Nanobody design against a Flavobacterium PrcB family protein

A phenylalanine on one of the target's strands sits close to an isoleucine and a loop proline, forming a greasy patch in a site that also takes in neighbouring strands and a helix. The target is a protease complex subunit of the PrcB family from Flavobacterium, possibly just one domain of it, and the binder is a nanobody. All structures and binding effects described here are computed, and none is measured.

Target sequence: MKQIITILSILLLLTSCSNDEQEETAVTFSVIAQDDQFNGDYNNPKINLVINNEAEWNTLKEKMSSYSVSTLKETEIDFTKYQIIAVFDEIRMSSGYSIEVTKVAENEHNRFVQIENFNPGGLSSIITQPFQIIKVSRSAKTVVFQQ

Starting nanobody, numbered sequentially along its chain: QVQLVESGGGPVEAGGSLRLSCAASGRTSSIGAMAWFRQAPGKEREFLSVLIRLLGTTSIADSVKGRFTMSRDPAKITVYLQMNGLKPEDTAVYYCAADTTYTAQGSENPGTYEDWGQGTQVTVSS

This is the structural model for those sequences.
């Protein structure tokens, strides 16, 4: 008993500087929308959202322009089976920027969402806000965004 | 960084009302959420309410629902906490907090907020 507690304490100290939940399991997800024209409000923040119910989903859809709503591959989500993750870049001064979730993984306590920004070079000087919306299995785990 | 300044605290009689304000300045474009917390003597910080900037939604803790309301000034980076029906148990230092990297799941956790005001004292007498 005492040696087991000591070993666990030492292991926790050794892993304090690393994200050492070693046995992550990949989680599949589907992309519902990805674009750079969300709603034309250029005071919108950079933000990452986890949407777990219909009321929050409806609130997000109400903020979308008619164009951005038209990009949704699904408009009705069964929140007894799924959750929605929406990632929003900062406001950009040109086209050519994008943001996407590249990986979802989880351990027994956390779901990790890896986000990447891409800038392949914009062709027009318009103001944009890159975003992506994904659907993933419902989970009560804490979501941790990694970027 | 973001600077937060609370105001509107002070003494109030039980049953009375106060409106707290929190004005943000500095790099305010990075603010994704603003929240109210309070801390009574000898207690941990207690979540009261949060406003999520992109959605424009607010949520409020069950312990104060029906008495406290959070709102914002649409023309400014300023949030308010309207407190009605105050009780001696509401005596605390009230804090405003801002998150520049907000996630919806961490909004009640004080550790998710990077910037804090200095606090404003509310004292409710019987």
């Amino acid at each position: 008993m005492k040696q087991i507690i000591t070993i666990l304490s030492i292991l926790l100290l050794l892993t304090s500087c690393s994200n050492d939940e070693q046995e992550e399991t990949a989680v599949t997800f589907s992309v519902i929308a990805q674009d750079d024209q969300f709603n034309g409000d250029y005071n919108n923040p950079k933000i990452n959202l986890v949407i777990n119910n219909e009321a929050e989903w409806n609130t997000l859809k109400e903020k979308m322009s008619s164009y951005s709503v038209s990009t949704l591959k699904e408009t009705e989500i069964d929140f007894t089976k799924y959750q929605i993750i929406a990632v929003f870049d900062e406001i950009r001064m040109s086209s050519g920027y994008s943001i996407e979730v590249t990986k979802v993984a989880e351990n027994e306590h956390n779901r990790f969402v890896q986000i990447e920004n891409f800038n392949p070079g914009g062709l027009s000087s318009i103001i944009t806000q890159p975003f992506q919306i994904i659907k993933v299995s419902r989970s009560a785990k804490t979501v941790v965004f990694q970027q | 960084q973001v600077q937060l300044v609370e105001s509107g605290g002070g003494p109030v009689e039980a049953g009375g009302s106060l409106r707290l304000s929190c004005a943000a300045s500095g790099r305010t474009s990075s603010i994704g959420a603003m929240a109210w917390f309070r801390q009574a003597p000898g207690k941990e910080r207690e979540f009261l309410s949060v406003l999520i900037r992109l959605l424009g939604t607010t949520s409020i803790a069950d312990s104060v629902k029906g008495r406290f309301t959070m709102s914002r000034d649409p023309a400014k980076i300023t949030v308010y906490l309207q407190m009605n029906g105050l009780k001696p148990e509401d005596t605390a230092v009230y804090y405003c907090a801002a998150d520049t990297t907000y996630t919806a799941q961490g909004s009640e956790n004080p550790g998710t907020y990077e910037d804090w005001g200095q606090g404003t004292q509310v004292t409710v007498s019987s």

In the starting model, the binder's CDR2 covers the patch and the helix. R53 hydrogen-bonds to the backbone of target N43 and rests on P45, L54 nestles among target N44, P45, I47 and F88, and L55 meets target L49, T59 and L60. From CDR3, T103 lies against target F145, while Q105 contacts target V50 and V143 and bonds to the V143 backbone. All substitutions below are in the binder.

The first variant combines S29G and G32E in CDR1 with R53K in CDR2, and is predicted to bind far worse than the start. No reliable pose emerges. S29 and G32 originally just graze target P45 and I47, so glutamate may bring bulk and charge too near hydrophobic groups. Lysine keeps the charge of R53 but may not reproduce its bond to target N43.

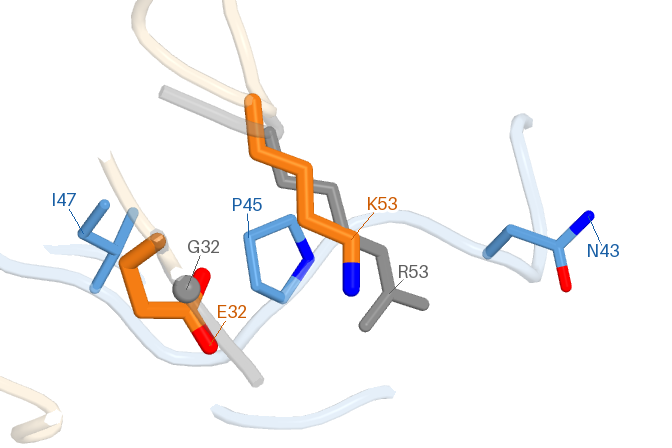
R53K and G32E near target N43, P45 and I47, with old side chains in gray, new ones in orange and target residues in blue. Dashes in these pictures mark polar contacts in a single prediction; only those that persist from model to model count as bonds in the text.

Pairing I52Y with L54N in CDR2 is predicted to be severely damaging, and the binder cannot be placed with confidence. I52 only brushes target I47 and L49, where a tyrosine may not fit. Asparagine is close to leucine in size but polar, a likely mismatch for the patch around target I47 and F88 that L54 fills.

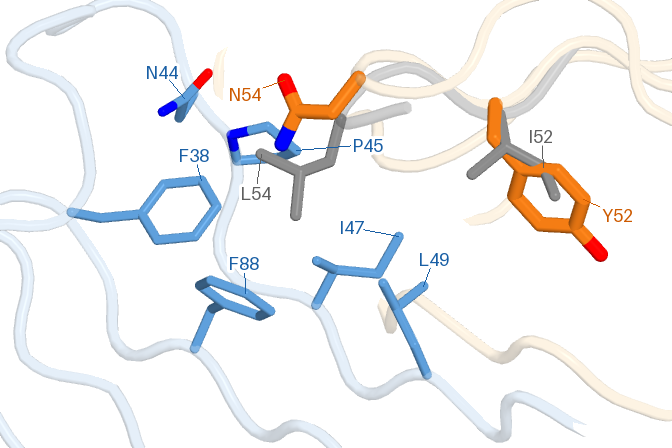
L54N and I52Y, laid onto the earlier pose, with target F38, N44, P45, I47, L49 and F88.

With S107Y and G111E in CDR3, predicted affinity is essentially unchanged. Neither position holds a lasting contact before or after, which probably explains the tolerance. Nearby, binder A104 picks up target L49 and F145 as T103 lets go of F145. The starting design remains the running best.

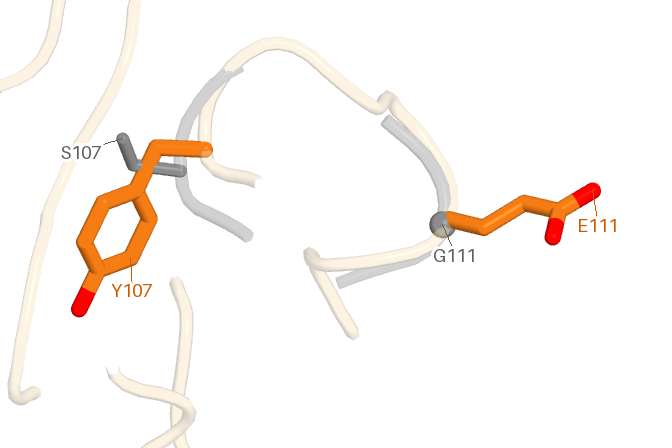
G111E and S107Y, with no target residue close enough to be drawn.

The CDR3 variant Y102M with Q105D underperforms badly in silico and yields no dependable pose. Y102 lies only lightly against target I47 and N48 at this stage, and methionine removes its ring and hydroxyl. Aspartate is shorter than Q105 and charged, which may suit target V50 and V143 poorly. Either substitution could be responsible.

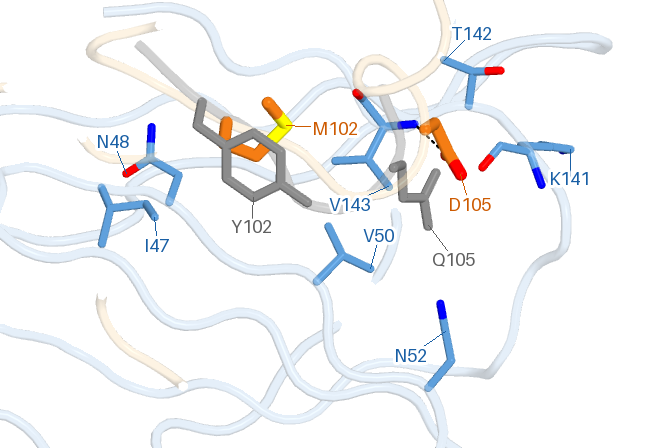
Q105D and Y102M with target I47, N48, V50, N52, K141, T142 and V143.

T100S and A104S, also in CDR3, are together predicted to be advantageous, and the variant becomes the running best. Position 100, previously without a steady partner, now forms a backbone-to-backbone hydrogen bond with target N48. A104 only skims target N48 and V50, whereas serine hydrogen-bonds to N52. The binder also shifts: S29 pairs with the backbone of target K46, L54 reaches F38, T101 replaces T103 against F145, and Q105 leaves V143. CDR3 appears to be settling along the edge of the target strand.

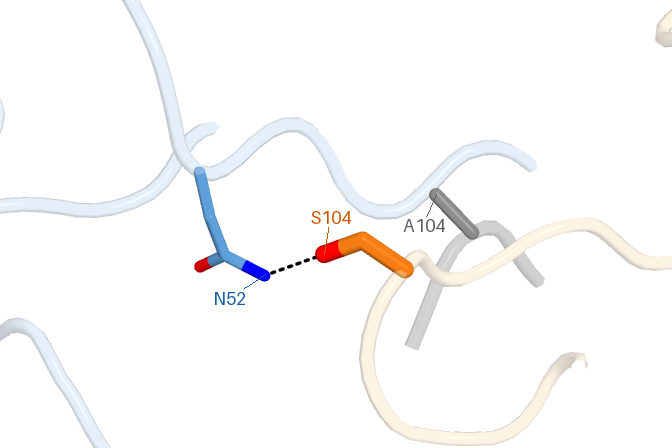
A104S beside target N52, with the old binder laid onto the new pose.

Adding Q105G and G106N outperforms the running best in silico by a wide margin, and both are kept. Q105, which by now bonds to the backbone of target S139 and leans on A140, gives up those contacts, and neither new residue finds a stable partner. The gains come next door, where binder S104 forms hydrogen bonds with the backbone of target V50 and T101 settles against N48. A plausible reading is that the altered loop lets CDR3 pair more fully with the strand.

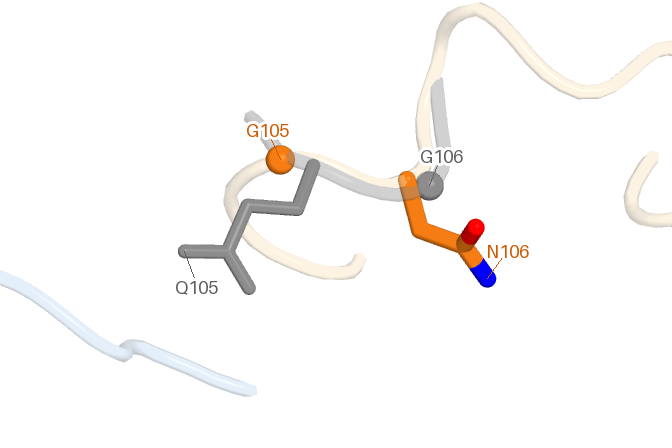
Q105G and G106N, with the old binder laid onto the new pose and no target residue near enough to draw.

Predicted affinity is much lower with R53I in CDR2 and S100R in CDR3. Isoleucine still touches target P45 but loses the arginine's hydrogen bond to N43. R100 preserves the backbone bond to target N48, yet introduces a long, positive side chain near target K46. Binder L54 also slips off P45, and T101 off N48. The lost bond and crowding at position 100 are both credible causes.

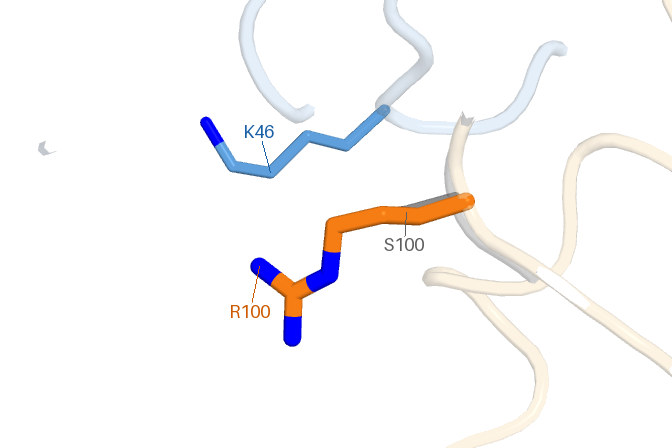
S100R next to target K46.

The CDR3 pair S100G and T103D is predicted to bind better and is carried forward. Glycine retains the backbone bond to target N48, so that bond needs no side chain. D103 stays against target V50, as threonine did, and adds a hydrogen bond to N52, whose amide is a natural partner for a carboxylate. That bond may contribute, though glycine's flexibility could too. Binder L54 loses its contact with P45.

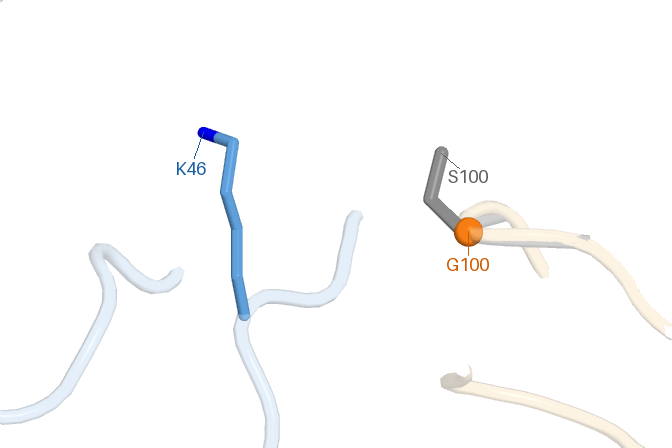
S100G next to target K46.

G100N with Y102L is predicted to do heavy damage. N100 loses the backbone bond to target N48 and merely grazes K46, I47 and N48. Y102 has by now become central, pairing with the backbone of target N48 and V50, lying against L49 and E56, and hydrogen-bonding to E56. Leucine keeps only the backbone pairing, presumably for want of the ring's reach and its hydroxyl. The binder's S29 bond to K46, L54 contact with F38 and D103 bond to N52 also disappear.

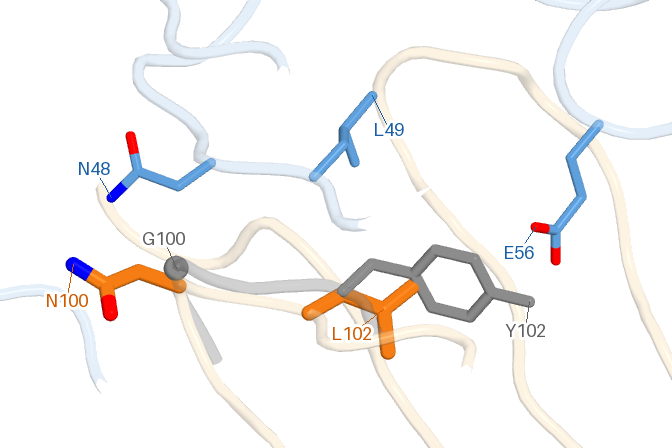
Y102L and G100N with target N48, L49 and E56.

A variant spanning the CDRs, S30D, G56D and T101Q, is predicted to be tolerated, with no clear gain, and is not kept. Positions 30 and 56 remain at the fringe of target K46 and K63, so the new acids form no evident salt bridges. Q101 contacts target N48 and F145 just as threonine does. Binder L54 regains P45, while Y102 loses E56 and S104 loses its backbone-to-backbone bond with V50.

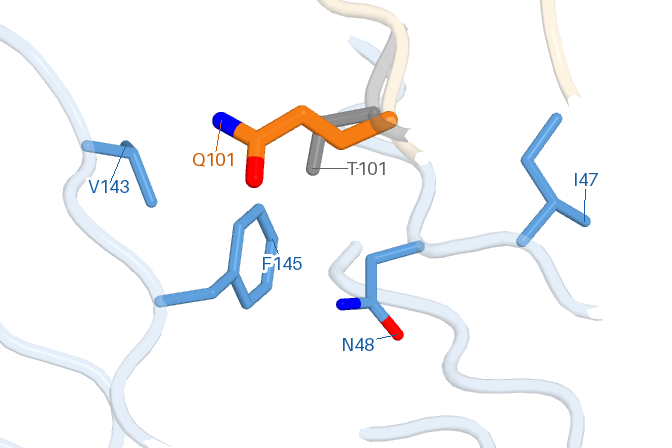
T101Q with target I47, N48, V143 and F145.

Combining L54R, Y102V and N106S gives far lower predicted affinity and no trustworthy pose. Arginine puts a charge where leucine sits among target F38, N44, I47 and F88, and valine is probably too short to span L49 and E56 as tyrosine does. N106 only brushes target T142, making its replacement the least likely cause.

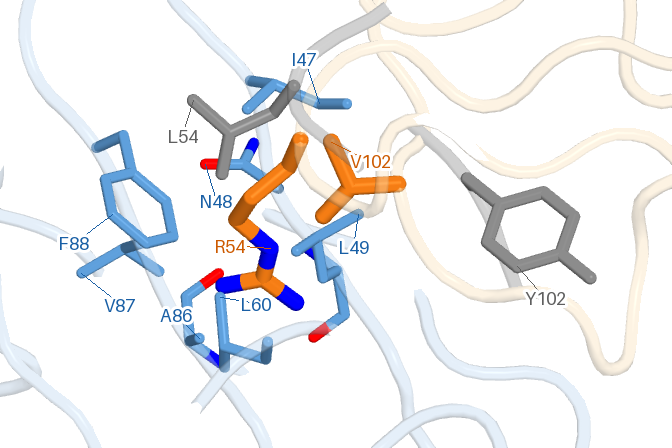
L54R and Y102V, laid onto the earlier pose, with target I47, N48, L49, L60, A86, V87 and F88.

T101V, G105S and S107Y, all in CDR3, outperform the running best in silico and are adopted. Valine keeps the contact with target F145, a suitable partner for a nonpolar side chain, but drops N48. Position 105 still just skirts target N52, position 107 still has no lasting contact, and binder D103 loses its bond to N52. These contacts do not explain the improvement.

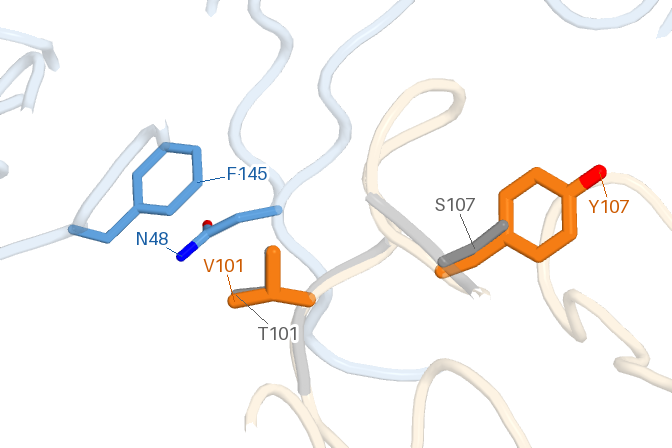
T101V and S107Y with target N48 and F145.

The variant with G32K in CDR1 and L55F in CDR2 is predicted to bind much worse, and its placement is uncertain. G32 lies close to target P45, K46 and I47, where lysine would add bulk and a like charge beside K46. L55 rests on target T59 and L60, and a rigid ring may fit that helix less well.

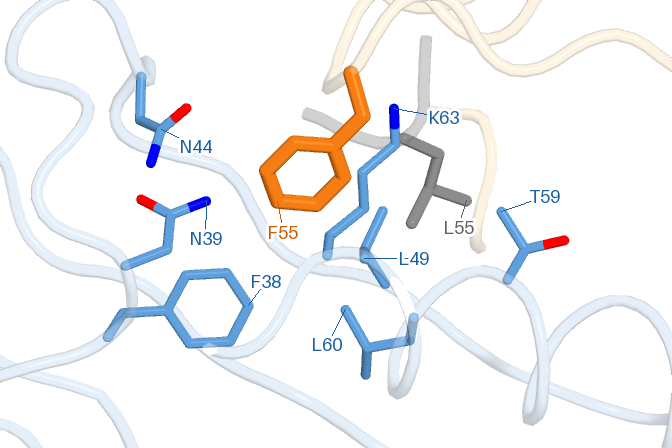
L55F with target F38, N39, N44, L49, T59, L60 and K63.

S29T together with the reversion V101T leaves predicted affinity about level, and the running best stands. T29 keeps the backbone bond to target K46, and T101 touches N48 again as well as F145. This hints that valine alone does not account for the earlier gain, although S29T could mask a difference.

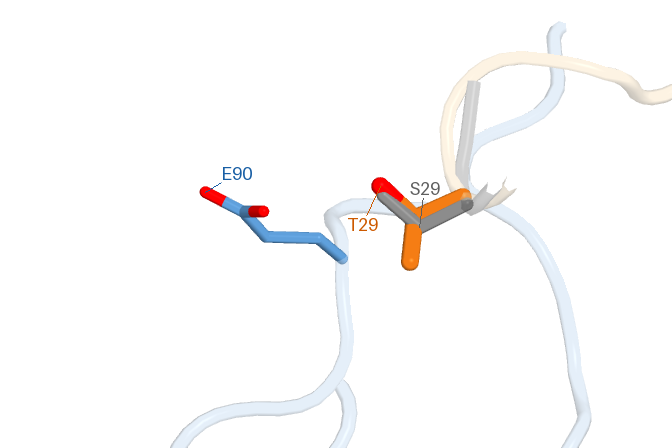
S29T with target E90.

G32A, I52L and S104E, one in each CDR, underperform sharply in silico, leaving no convincing pose. S104 hydrogen-bonds to the backbone of target V50 and N52 and to the N52 and E56 side chains, so a longer glutamate would probably disrupt this network and repel E56. G32 and I52 make only glancing contacts around target I47, but even modest changes of shape there may contribute.

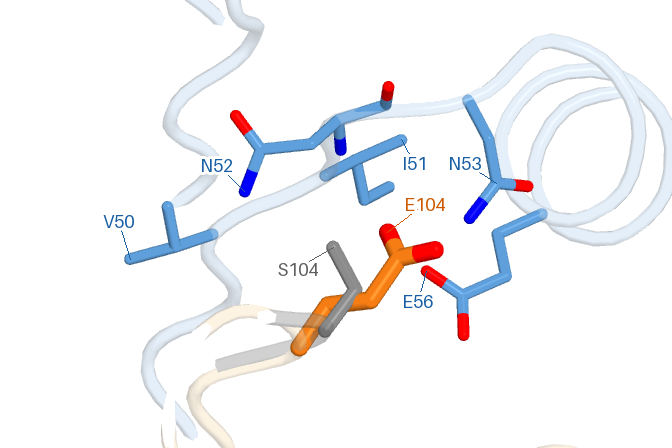
S104E, laid onto the earlier pose, with target V50, I51, N52, N53 and E56.

The best design overall carries T100G, T101V, T103D, A104S, Q105S, G106N and S107Y, all in CDR3. It is predicted to bind far better than the start, with a confidently modelled interface.

Its sequence: QVQLVESGGGPVEAGGSLRLSCAASGRTSSIGAMAWFRQAPGKEREFLSVLIRLLGTTSIADSVKGRFTMSRDPAKITVYLQMNGLKPEDTAVYYCAADGVYDSSNYENPGTYEDWGQGTQVTVSS

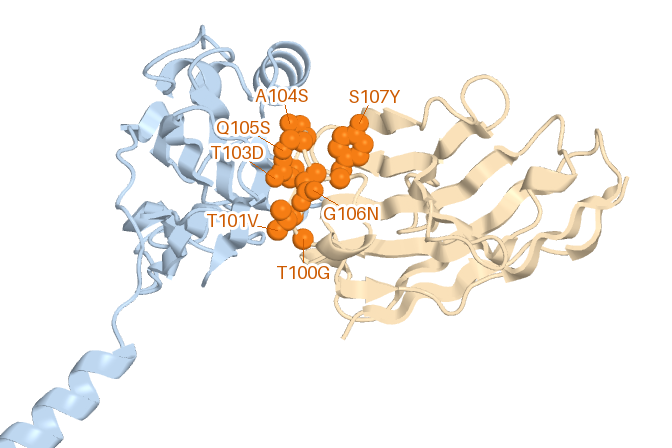
The whole final complex, with the target in pale blue, the binder in pale orange and side chains that differ from the start as orange spheres.

For this target, the predictions favor a binder that pairs its backbone with target K46, N48 and V50, here through S29, G100, Y102 and S104. Along CDR3 they favor glycine or serine at 100, tyrosine at 102 to reach target L49 and E56, and a small hydroxyl side chain at 104 for N52 and E56. Position 101 covers target F145 and accepts threonine, valine or glutamine, while D103 lies against V50. In CDR2 they favor arginine at 53 for the target N43 backbone, leucine at 54 for the F38, I47 and F88 patch, and leucine at 55 for the helix.

The predictions argue against polar or charged residues at binder position 54, larger side chains at 32 or 100, glutamate at 104, and replacing I52, R53, L55 or Y102. Each of these is seen only alongside other substitutions, so the individual cautions remain inferences.